Nanobody substitutions against an IS200/IS605 family transposase

A helical surface crowded with glutamates, lysines and arginines poses an awkward chemical problem. Charged groups are comfortable in water, so a binder must repay the cost of covering them, while also fitting the histidines and nonpolar side chains scattered among them. The surface here belonged to a bacterial IS200/IS605 family transposase, and the binder was a nanobody. All structures and outcomes were computed, so any verdict on binding is a prediction rather than a measurement.

Target sequence: MGLKRTSHAVYDTKYHLVWAPKYRKWILRGEIRKRAEEIFREIAEHHEFEIDTVEIAADHVHIFLSFPPRYSIAKVVGMLKGISASVIFKEYPEVKKELWGGEFWEDGYFARTVGDKVTVELIRK

Starting nanobody: QVQLVESGGGLVQAGDSLRLACAASGITSPNYQMGWFRQAPGKEREYIARIQFREDRIYYADSVKGRYTISRDNAKNTAYLQMNSLKPEDTANYYCAAWVFVDVGGETYLNTYWGQGTQVTVSS

A model of the two together, with the target as the first chain:
Amino acid sequence: MGLKRTSHAVYDTKYHLVWAPKYRKWILRGEIRKRAEEIFREIAEHHEFEIDTVEIAADHVHIFLSFPPRYSIAKVVGMLKGISASVIFKEYPEVKKELWGGEFWEDGYFARTVGDKVTVELIRK
Amino acid sequence: QVQLVESGGGLVQAGDSLRLACAASGITSPNYQMGWFRQAPGKEREYIARIQFREDRIYYADSVKGRYTISRDNAKNTAYLQMNSLKPEDTANYYCAAWVFVDVGGETYLNTYWGQGTQVTVSS
């Protein structure tokens, strides 16, 4: 470990990321919802993201996480959305009947910073 | 270069057990998932079980919970699906899958690899 790492130096900033399925369809149910969460967690493990919570409703995703400073918010969201869409379309091709354009997720996302460690605990419940 | 080879399918009677195996080769990543899908005639492919490289994350579809058990032998890069109390409704082609992260040129992909499948037929 070259530079001594503290959680405050590398992972202090927490983000709240939100996005939705294309056309805000109610497709995040049952097995698809579970699979999406699993893929997000696998990506996080692969890239050393630290997921605090994943909350998936039928028509939107909320993720609270931190990631190393070498990643931009846009890169992280692109990975989470792009990889999950690719895998889910292969595993659940019937979803294409509901998503005509071949896109699983709506374009764009919402992101905000969440305060320090104390603030993260207050909003995580 | 990644290859998945299934074995253990066949014709059995209702109530019997079968054990499927899937041997993976050509995977250079230290961590990857393995899992099983099935497809009955005229139906969409159904995801049934998945296991992480470490056996601490296992998923089962509700349709097979309690009857199927997935496991893996990391030394052999092999996943197993133990299928008990088989029913005619379990008749399908069973496909092994592996999910392997690939990092190329600063981009990350999660590649899905499939085996050719092995037929399981359960007669009444």

Numbering runs sequentially along each chain and follows no antibody scheme. Substitutions always refer to the nanobody, and each design was built from and compared with the parent, meaning the best design up to that point.

The first design was R57Y+D103Y. Arg57, in CDR2, formed salt bridges with target Glu42 and Glu45, while Asp103, in CDR3, hydrogen-bonded to and lay against target His46. It ranked about level with the parent, which was kept. The nanobody docked differently, with Tyr57 against target Glu31 and Tyr92, and Tyr103 against target His46 and His47, hydrogen-bonding to the His46 backbone. Because the pose changed, the tie said little about how either tyrosine suited the original arrangement.

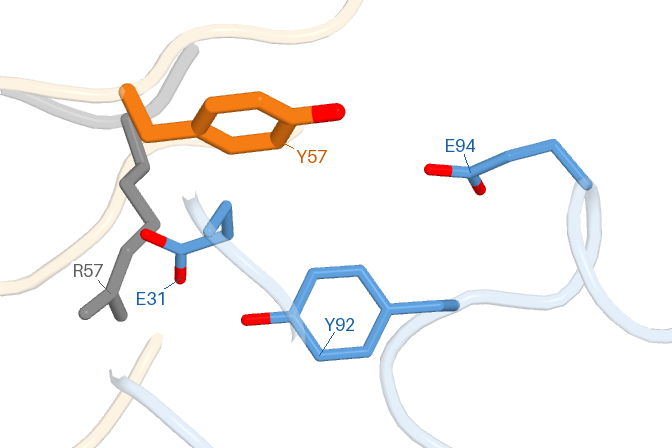
R57Y near target Glu31, Tyr92 and Glu94, with the old binder laid onto the new pose, the old side chain gray, the new one orange and target residues blue. The close-ups each come from a single predicted structure, whose polar contacts are dashed; the text counts only contacts that most of the models share.

Next came N31D+T112V. Asn31, in CDR1, had no consistent target contact, and Thr112, in CDR3, only grazed target Lys90. This design scored above the parent and replaced it. Asp31 now hydrogen-bonded to and rested on target His46, and Val112 packed against Lys90. Nearby, binder Tyr59 settled onto target Glu38, while binder Gln33 lost its hydrogen bond to target Arg35 and binder Arg50 stopped packing on Glu38. A carboxylate is a good acceptor for a histidine NH, and valine suits the hydrocarbon stem of a lysine, so either substitution could have helped.

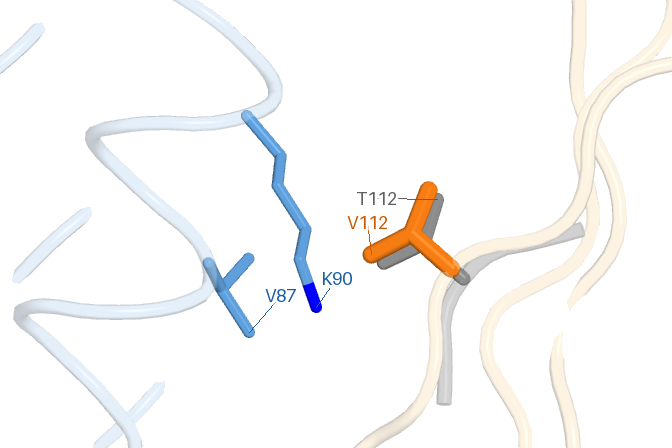
T112V beside target Val87 and Lys90.

D103Y+L110I changed the aspartate bonded to target His46 and a CDR3 leucine lying on target Ile83 and Val87. It ranked far worse than the parent. Tyr103 hardly reached target His46 and His47, and the hydrogen bond was gone, whereas Ile110 kept the leucine's partners. The lost bond was the visible suspect, but D103Y had been tolerated in another pose, and isoleucine's branching near the backbone may also have spoiled the fit.

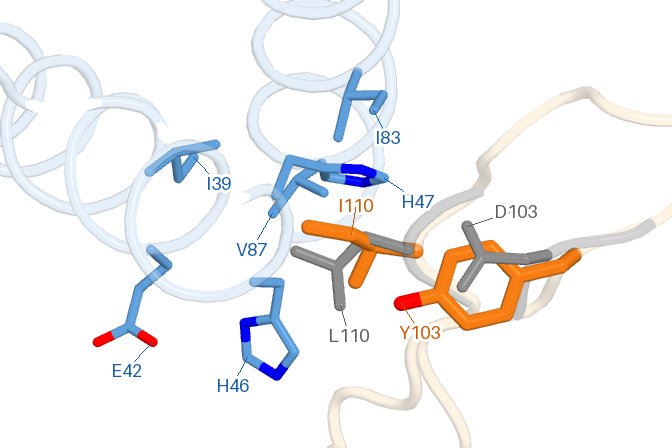
L110I and D103Y with target His46, His47, Ile83 and Val87.

In Q52D+W99R, the CDR2 glutamine had only brushed target Glu42 and Glu45, and the CDR3 tryptophan had packed on and hydrogen-bonded to target Glu91. The ranking was essentially unchanged, so the parent stayed. Arg99 formed salt bridges with target Glu38, Glu42 and Glu91 and lay against Ile39 and Val87, but it also approached the positive Arg35. Asp52 likewise sat near a like charge, target Glu45, and binder Gln33 lost its bond to Glu42. Repulsion and the cost of burying charges plausibly cancelled the new attractions.

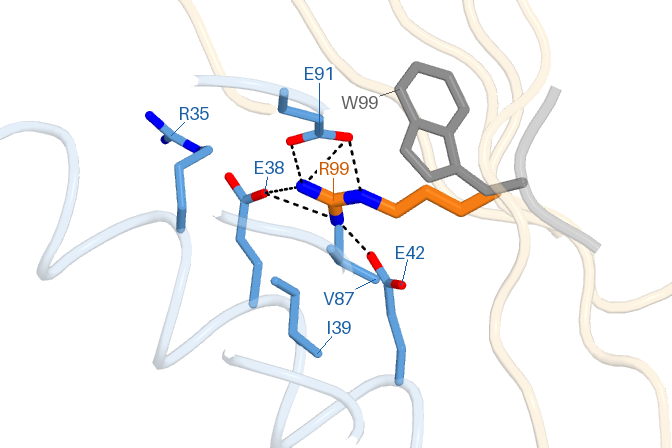
W99R among target Arg35, Glu38, Glu42 and Glu91.

G106Q+T108N altered CDR3 further along. The backbone of Gly106 hydrogen-bonded to target Lys75, and Thr108 hydrogen-bonded to target His47 while packing on it, Met79 and Ile83. The result scored far below the parent. Both hydrogen bonds survived, but Asn108 no longer touched Met79 or Ile83, and binder Asp103 lost its bond to target His46. Threonine's combination of hydroxyl and methyl may have suited this half-polar spot, although replacing a flexible glycine could also have strained the loop.

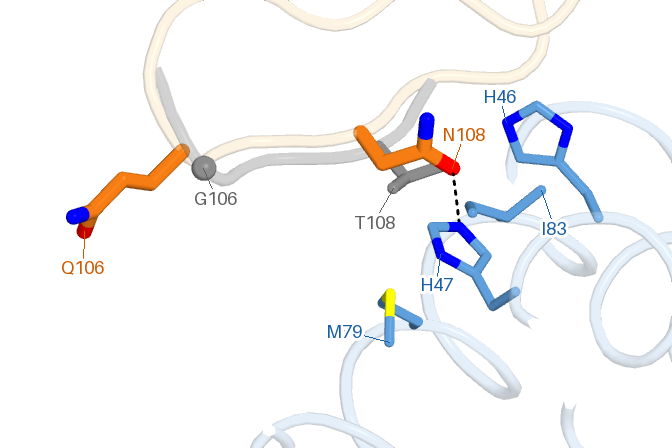
T108N and G106Q with target His46, His47, Met79 and Ile83.

E107D+L110F shortened the CDR3 glutamate paired with target Lys75 and enlarged the leucine on target Ile83 and Val87. This one ranked worse. Asp107 kept the salt bridge and Phe110 kept the same packing partners. Binder Tyr59 traded its packing on target Glu38 for a hydrogen bond to target Glu31, and binder Gln33 regained its bond to target Arg35. These contacts did not clearly explain the decline.

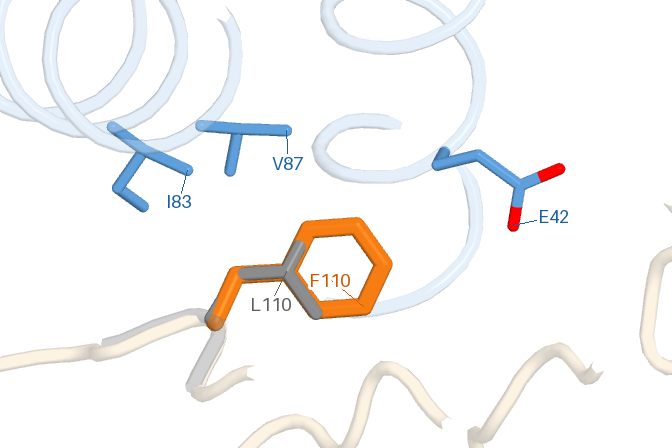
L110F beside target Glu42, Ile83 and Val87.

D31K+F101L reversed the charge of the aspartate on target His46 and replaced a CDR3 phenylalanine that lay across target Glu42, Ile43 and His46. It fell far below the parent. The pose shifted, and Lys31 left His46 for a salt bridge with target Glu45. Leu101 kept the ring's partners and added target Ile83, while the framework contacts rearranged. A flat ring may have fitted that surface better than leucine, but the lost Asp31 bond was an equally available explanation.

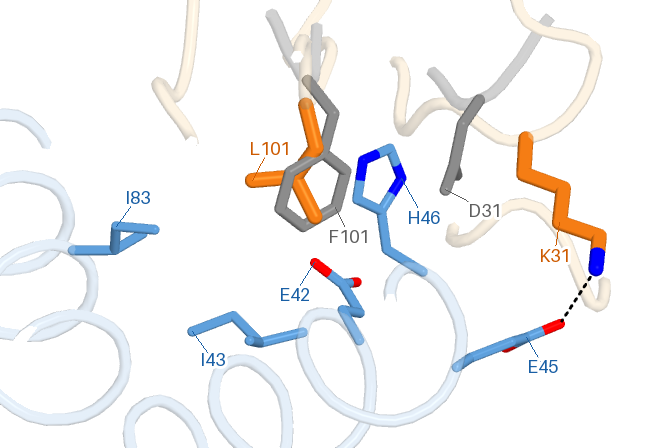
F101L and D31K with target Glu42, Ile43, Glu45, His46 and Ile83.

R57Q+F101I took the charge from the arginine bridging to target Glu45 and put isoleucine in place of the ring on target Glu42, Ile43 and His46. The design ranked far worse, and no reliable pose emerged, leaving no new contacts to inspect. Since an earlier design had tolerated losing Arg57, albeit by docking differently, suspicion leaned toward the missing phenylalanine.

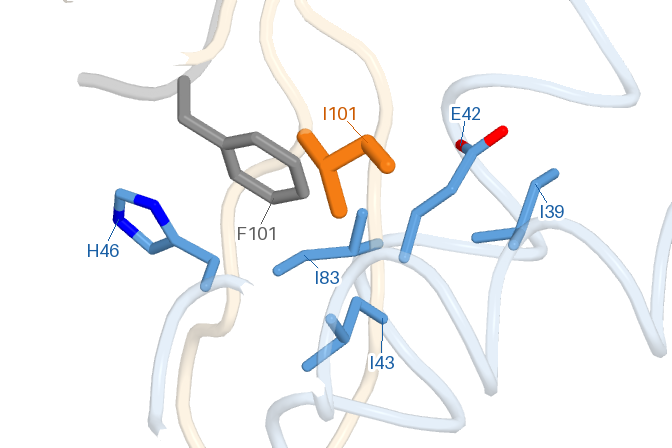
F101I overlaid on the parent's pose, near target Glu42, Ile43 and His46.

R50W+T108I followed. Arg50, in CDR2, made a salt bridge with target Glu38 and packed on target Arg35 despite their shared charge, and Thr108 sat on target His47, Met79 and Ile83. The pair scored far below the parent and could not be placed with confidence. Tryptophan cannot form a salt bridge, and isoleucine lacks the hydroxyl that bonded to His47, so either loss might have mattered.

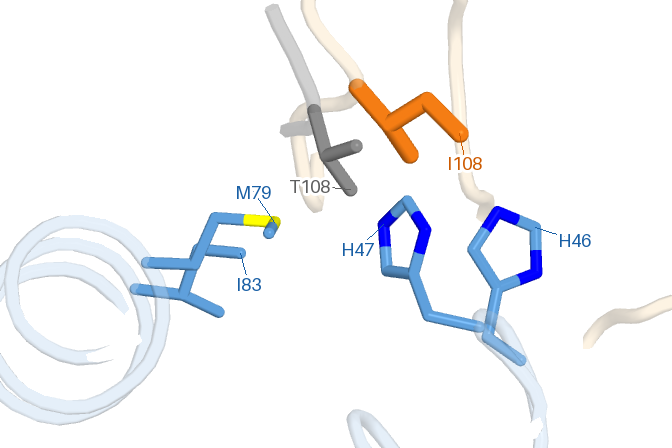
T108I overlaid on the parent's pose, near target His46, His47, Met79 and Ile83.

Q33I+F101L combined a change at the CDR1 glutamine, which touched and hydrogen-bonded to target Glu42, with leucine in place of the ring on that same glutamate, Ile43 and His46. It ranked far worse, with an uncertain docking arrangement. Isoleucine would offer the carboxylate no hydrogen bond. Still, F101L had now fared badly even with Asp31 intact, which strengthened the case for the ring without proving it.

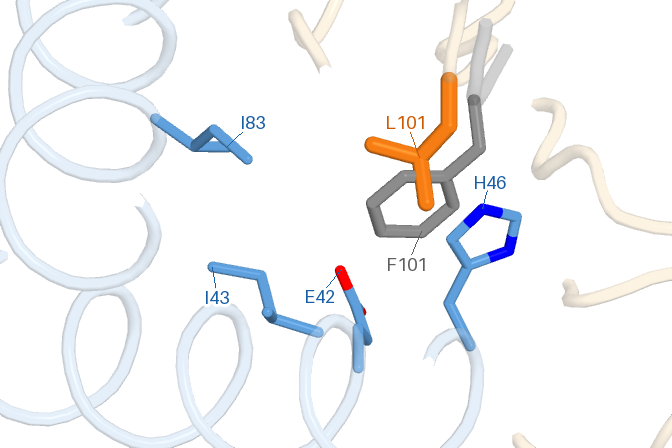
F101L overlaid on the parent's pose, near target Glu42, Ile43, His46 and Ile83.

R57Y+L110A replaced the arginine paired with target Glu45 and trimmed the leucine covering target Ile83 and Val87. Its score was far below the parent's, and no dependable complex was predicted. Alanine would probably leave that hydrophobic patch poorly covered, on top of any cost from the missing salt bridge.

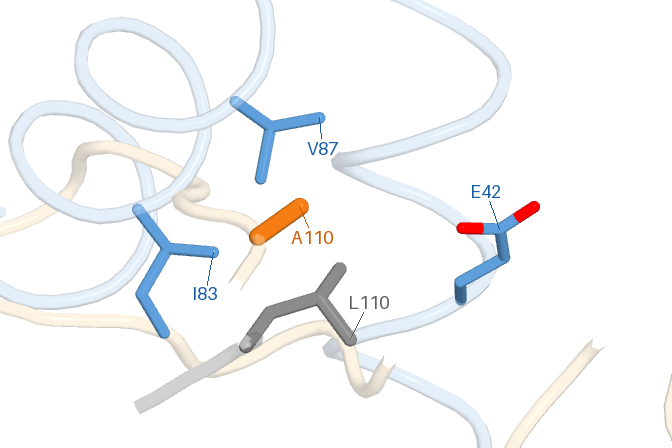
L110A overlaid on the parent's pose, near target Glu42, Ile83 and Val87.

R57Y+G106H again changed the partner of target Glu45, this time with the glycine whose backbone bonded to target Lys75. This too ranked far worse and gave no trustworthy pose. Glycine permits backbone angles that other residues resist, which could account for both Gly106 variants, though neither was tested alone.

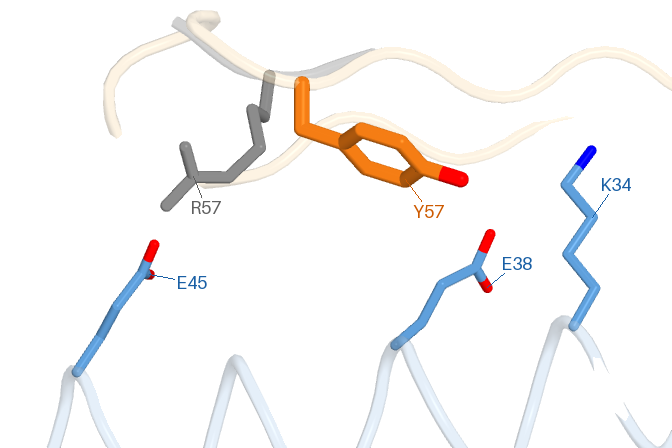
R57Y overlaid on the parent's pose, near target Lys34, Glu38 and Glu45.

R50M+L110V exchanged the arginine lying by target Arg35 and Glu38 and the leucine on target Ile83 and Val87. It landed far below the parent, its placement unresolved. Methionine would remove the repulsion from Arg35 but also the attraction to Glu38, and valine might have been too short to replace the leucine.

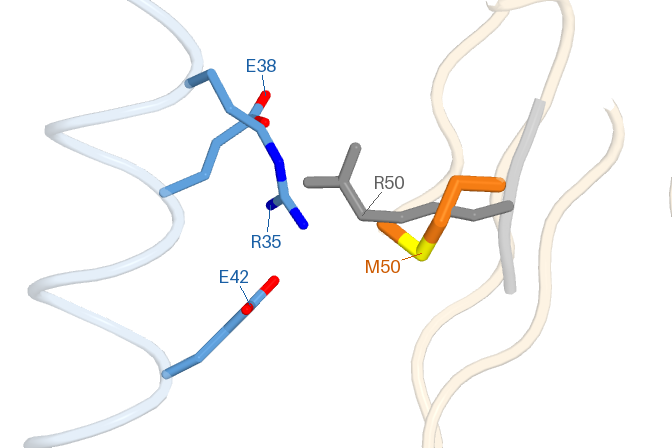
R50M overlaid on the parent's pose, near target Arg35, Glu38 and Glu42.

F101G+D103E removed the ring on target Glu42, Ile43 and His46 and lengthened the aspartate bonded to His46. The ranking was far worse, with no credible pose. Glycine would leave a gap and loosen the loop, which likely outweighed the extra methylene at 103, although the effects could not be separated.

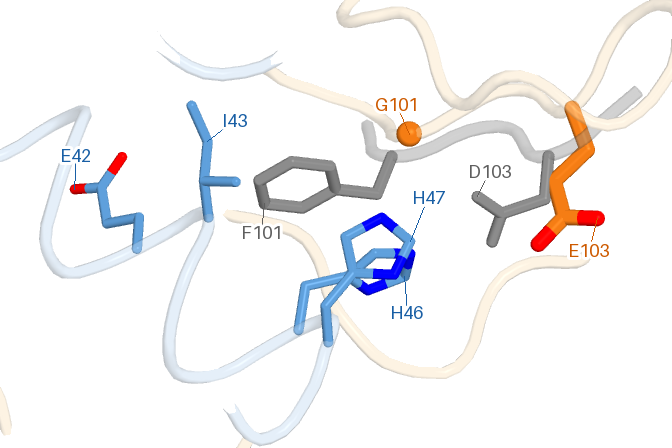
F101G and D103E overlaid on the parent's pose, near target Glu42, Ile43, His46 and His47.

E55Y+D56G changed neighboring acids in CDR2. Glu55 made only glancing contact with target Glu45, and Asp56 had no regular partner. The design ranked better and became the parent. Tyr55 packed against Glu45, while Gly56 stayed clear of the target. Removing negative charge beside an acidic helix probably helped, and the ring supplied packing surface. Glycine may also have eased the CDR2 turn, so the credit belonged to the pair.

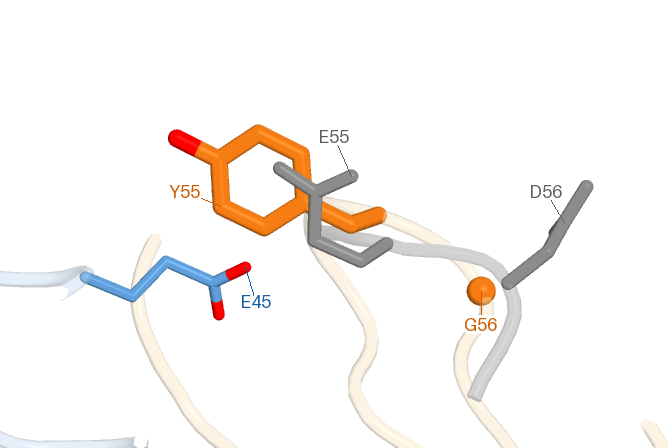
E55Y and D56G beside target Glu45.

W99M+D103Q, built on that new parent, replaced the tryptophan on target Glu91 and the aspartate on target His46, each of them hydrogen-bonded to its partner. It scored far below the parent and yielded no convincing pose. Unlike tryptophan or the arginine tolerated earlier, methionine cannot donate a hydrogen bond to Glu91. That was one plausible cause, and losing the charge at 103 was another.

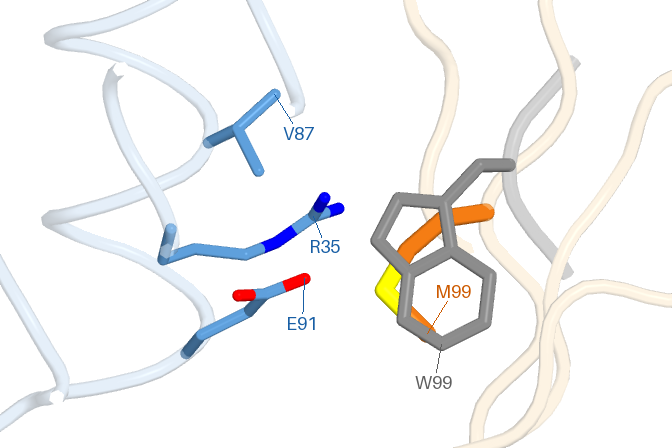
W99M near target Arg35, Val87 and Glu91.

R50D+E107D reversed the charge lying between target Arg35 and Glu38 and shortened the partner of target Lys75. It ranked far worse, and the docking was again uncertain. Asp50 might have attracted Arg35, but it would repel Glu38. Asp107 had kept its salt bridge in an earlier design with a smaller decline, which made position 50 the likelier main cause.

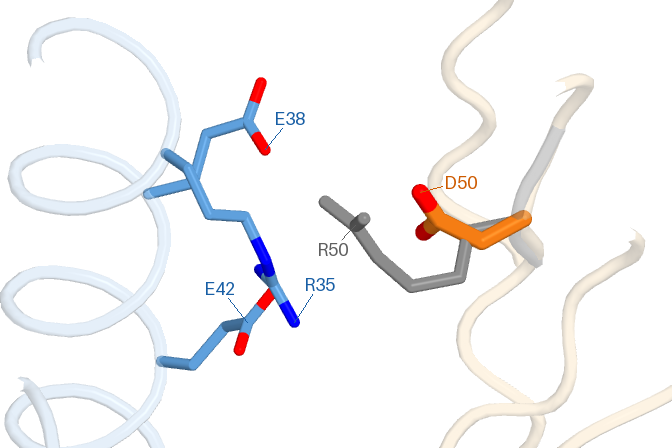
R50D overlaid on the parent's pose, near target Arg35, Glu38 and Glu42.

The best design overall carried N31D+E55Y+D56G+T112V. It ranked far better than the starting nanobody and had a confidently predicted interface.

Final nanobody: QVQLVESGGGLVQAGDSLRLACAASGITSPDYQMGWFRQAPGKEREYIARIQFRYGRIYYADSVKGRYTISRDNAKNTAYLQMNSLKPEDTANYYCAAWVFVDVGGETYLNVYWGQGTQVTVSS

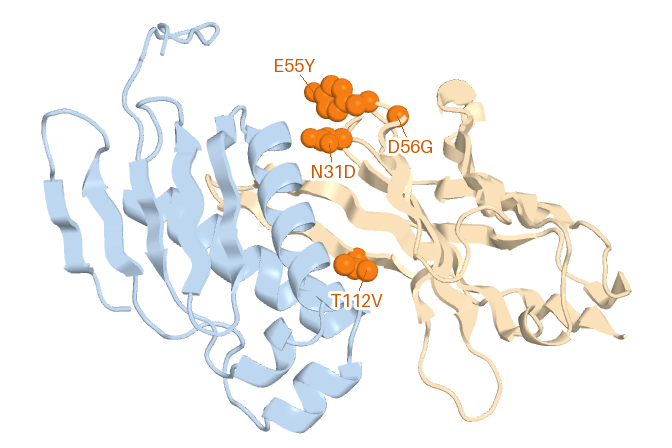
The whole final complex, with the target pale blue, the binder pale orange and the side chains that differ from the start as orange spheres.

For this target, the predictions favored keeping a closely fitted CDR3: an aromatic Phe101 over target Glu42, Ile43 and His46, Leu110 on target Ile83 and Val87, and the small, partly polar Thr108 between target His47, Met79 and Ile83. Flexible Gly106 and acidic Glu107 served target Lys75, and position 99 appeared to need a large hydrogen-bond donor for target Glu91. Outside that loop, the preferred designs kept Arg50 and Arg57 opposite target Glu38 and Glu45, and Gln33 as a donor to target Glu42. Since substitutions always came in pairs, these individual assignments remained inferences.

The predicted gains came at positions that had barely engaged the target: Asp31 joining Asp103 at target His46, nonpolar Val112 on target Val87 and Lys90, and Tyr55 with Gly56 replacing acids near target Glu45. The predictions argued against swapping the Phe101 ring for a smaller nonaromatic residue, reshaping Leu110 even conservatively, removing the charge of Arg50, or adding salt bridges that bring like charges together as well.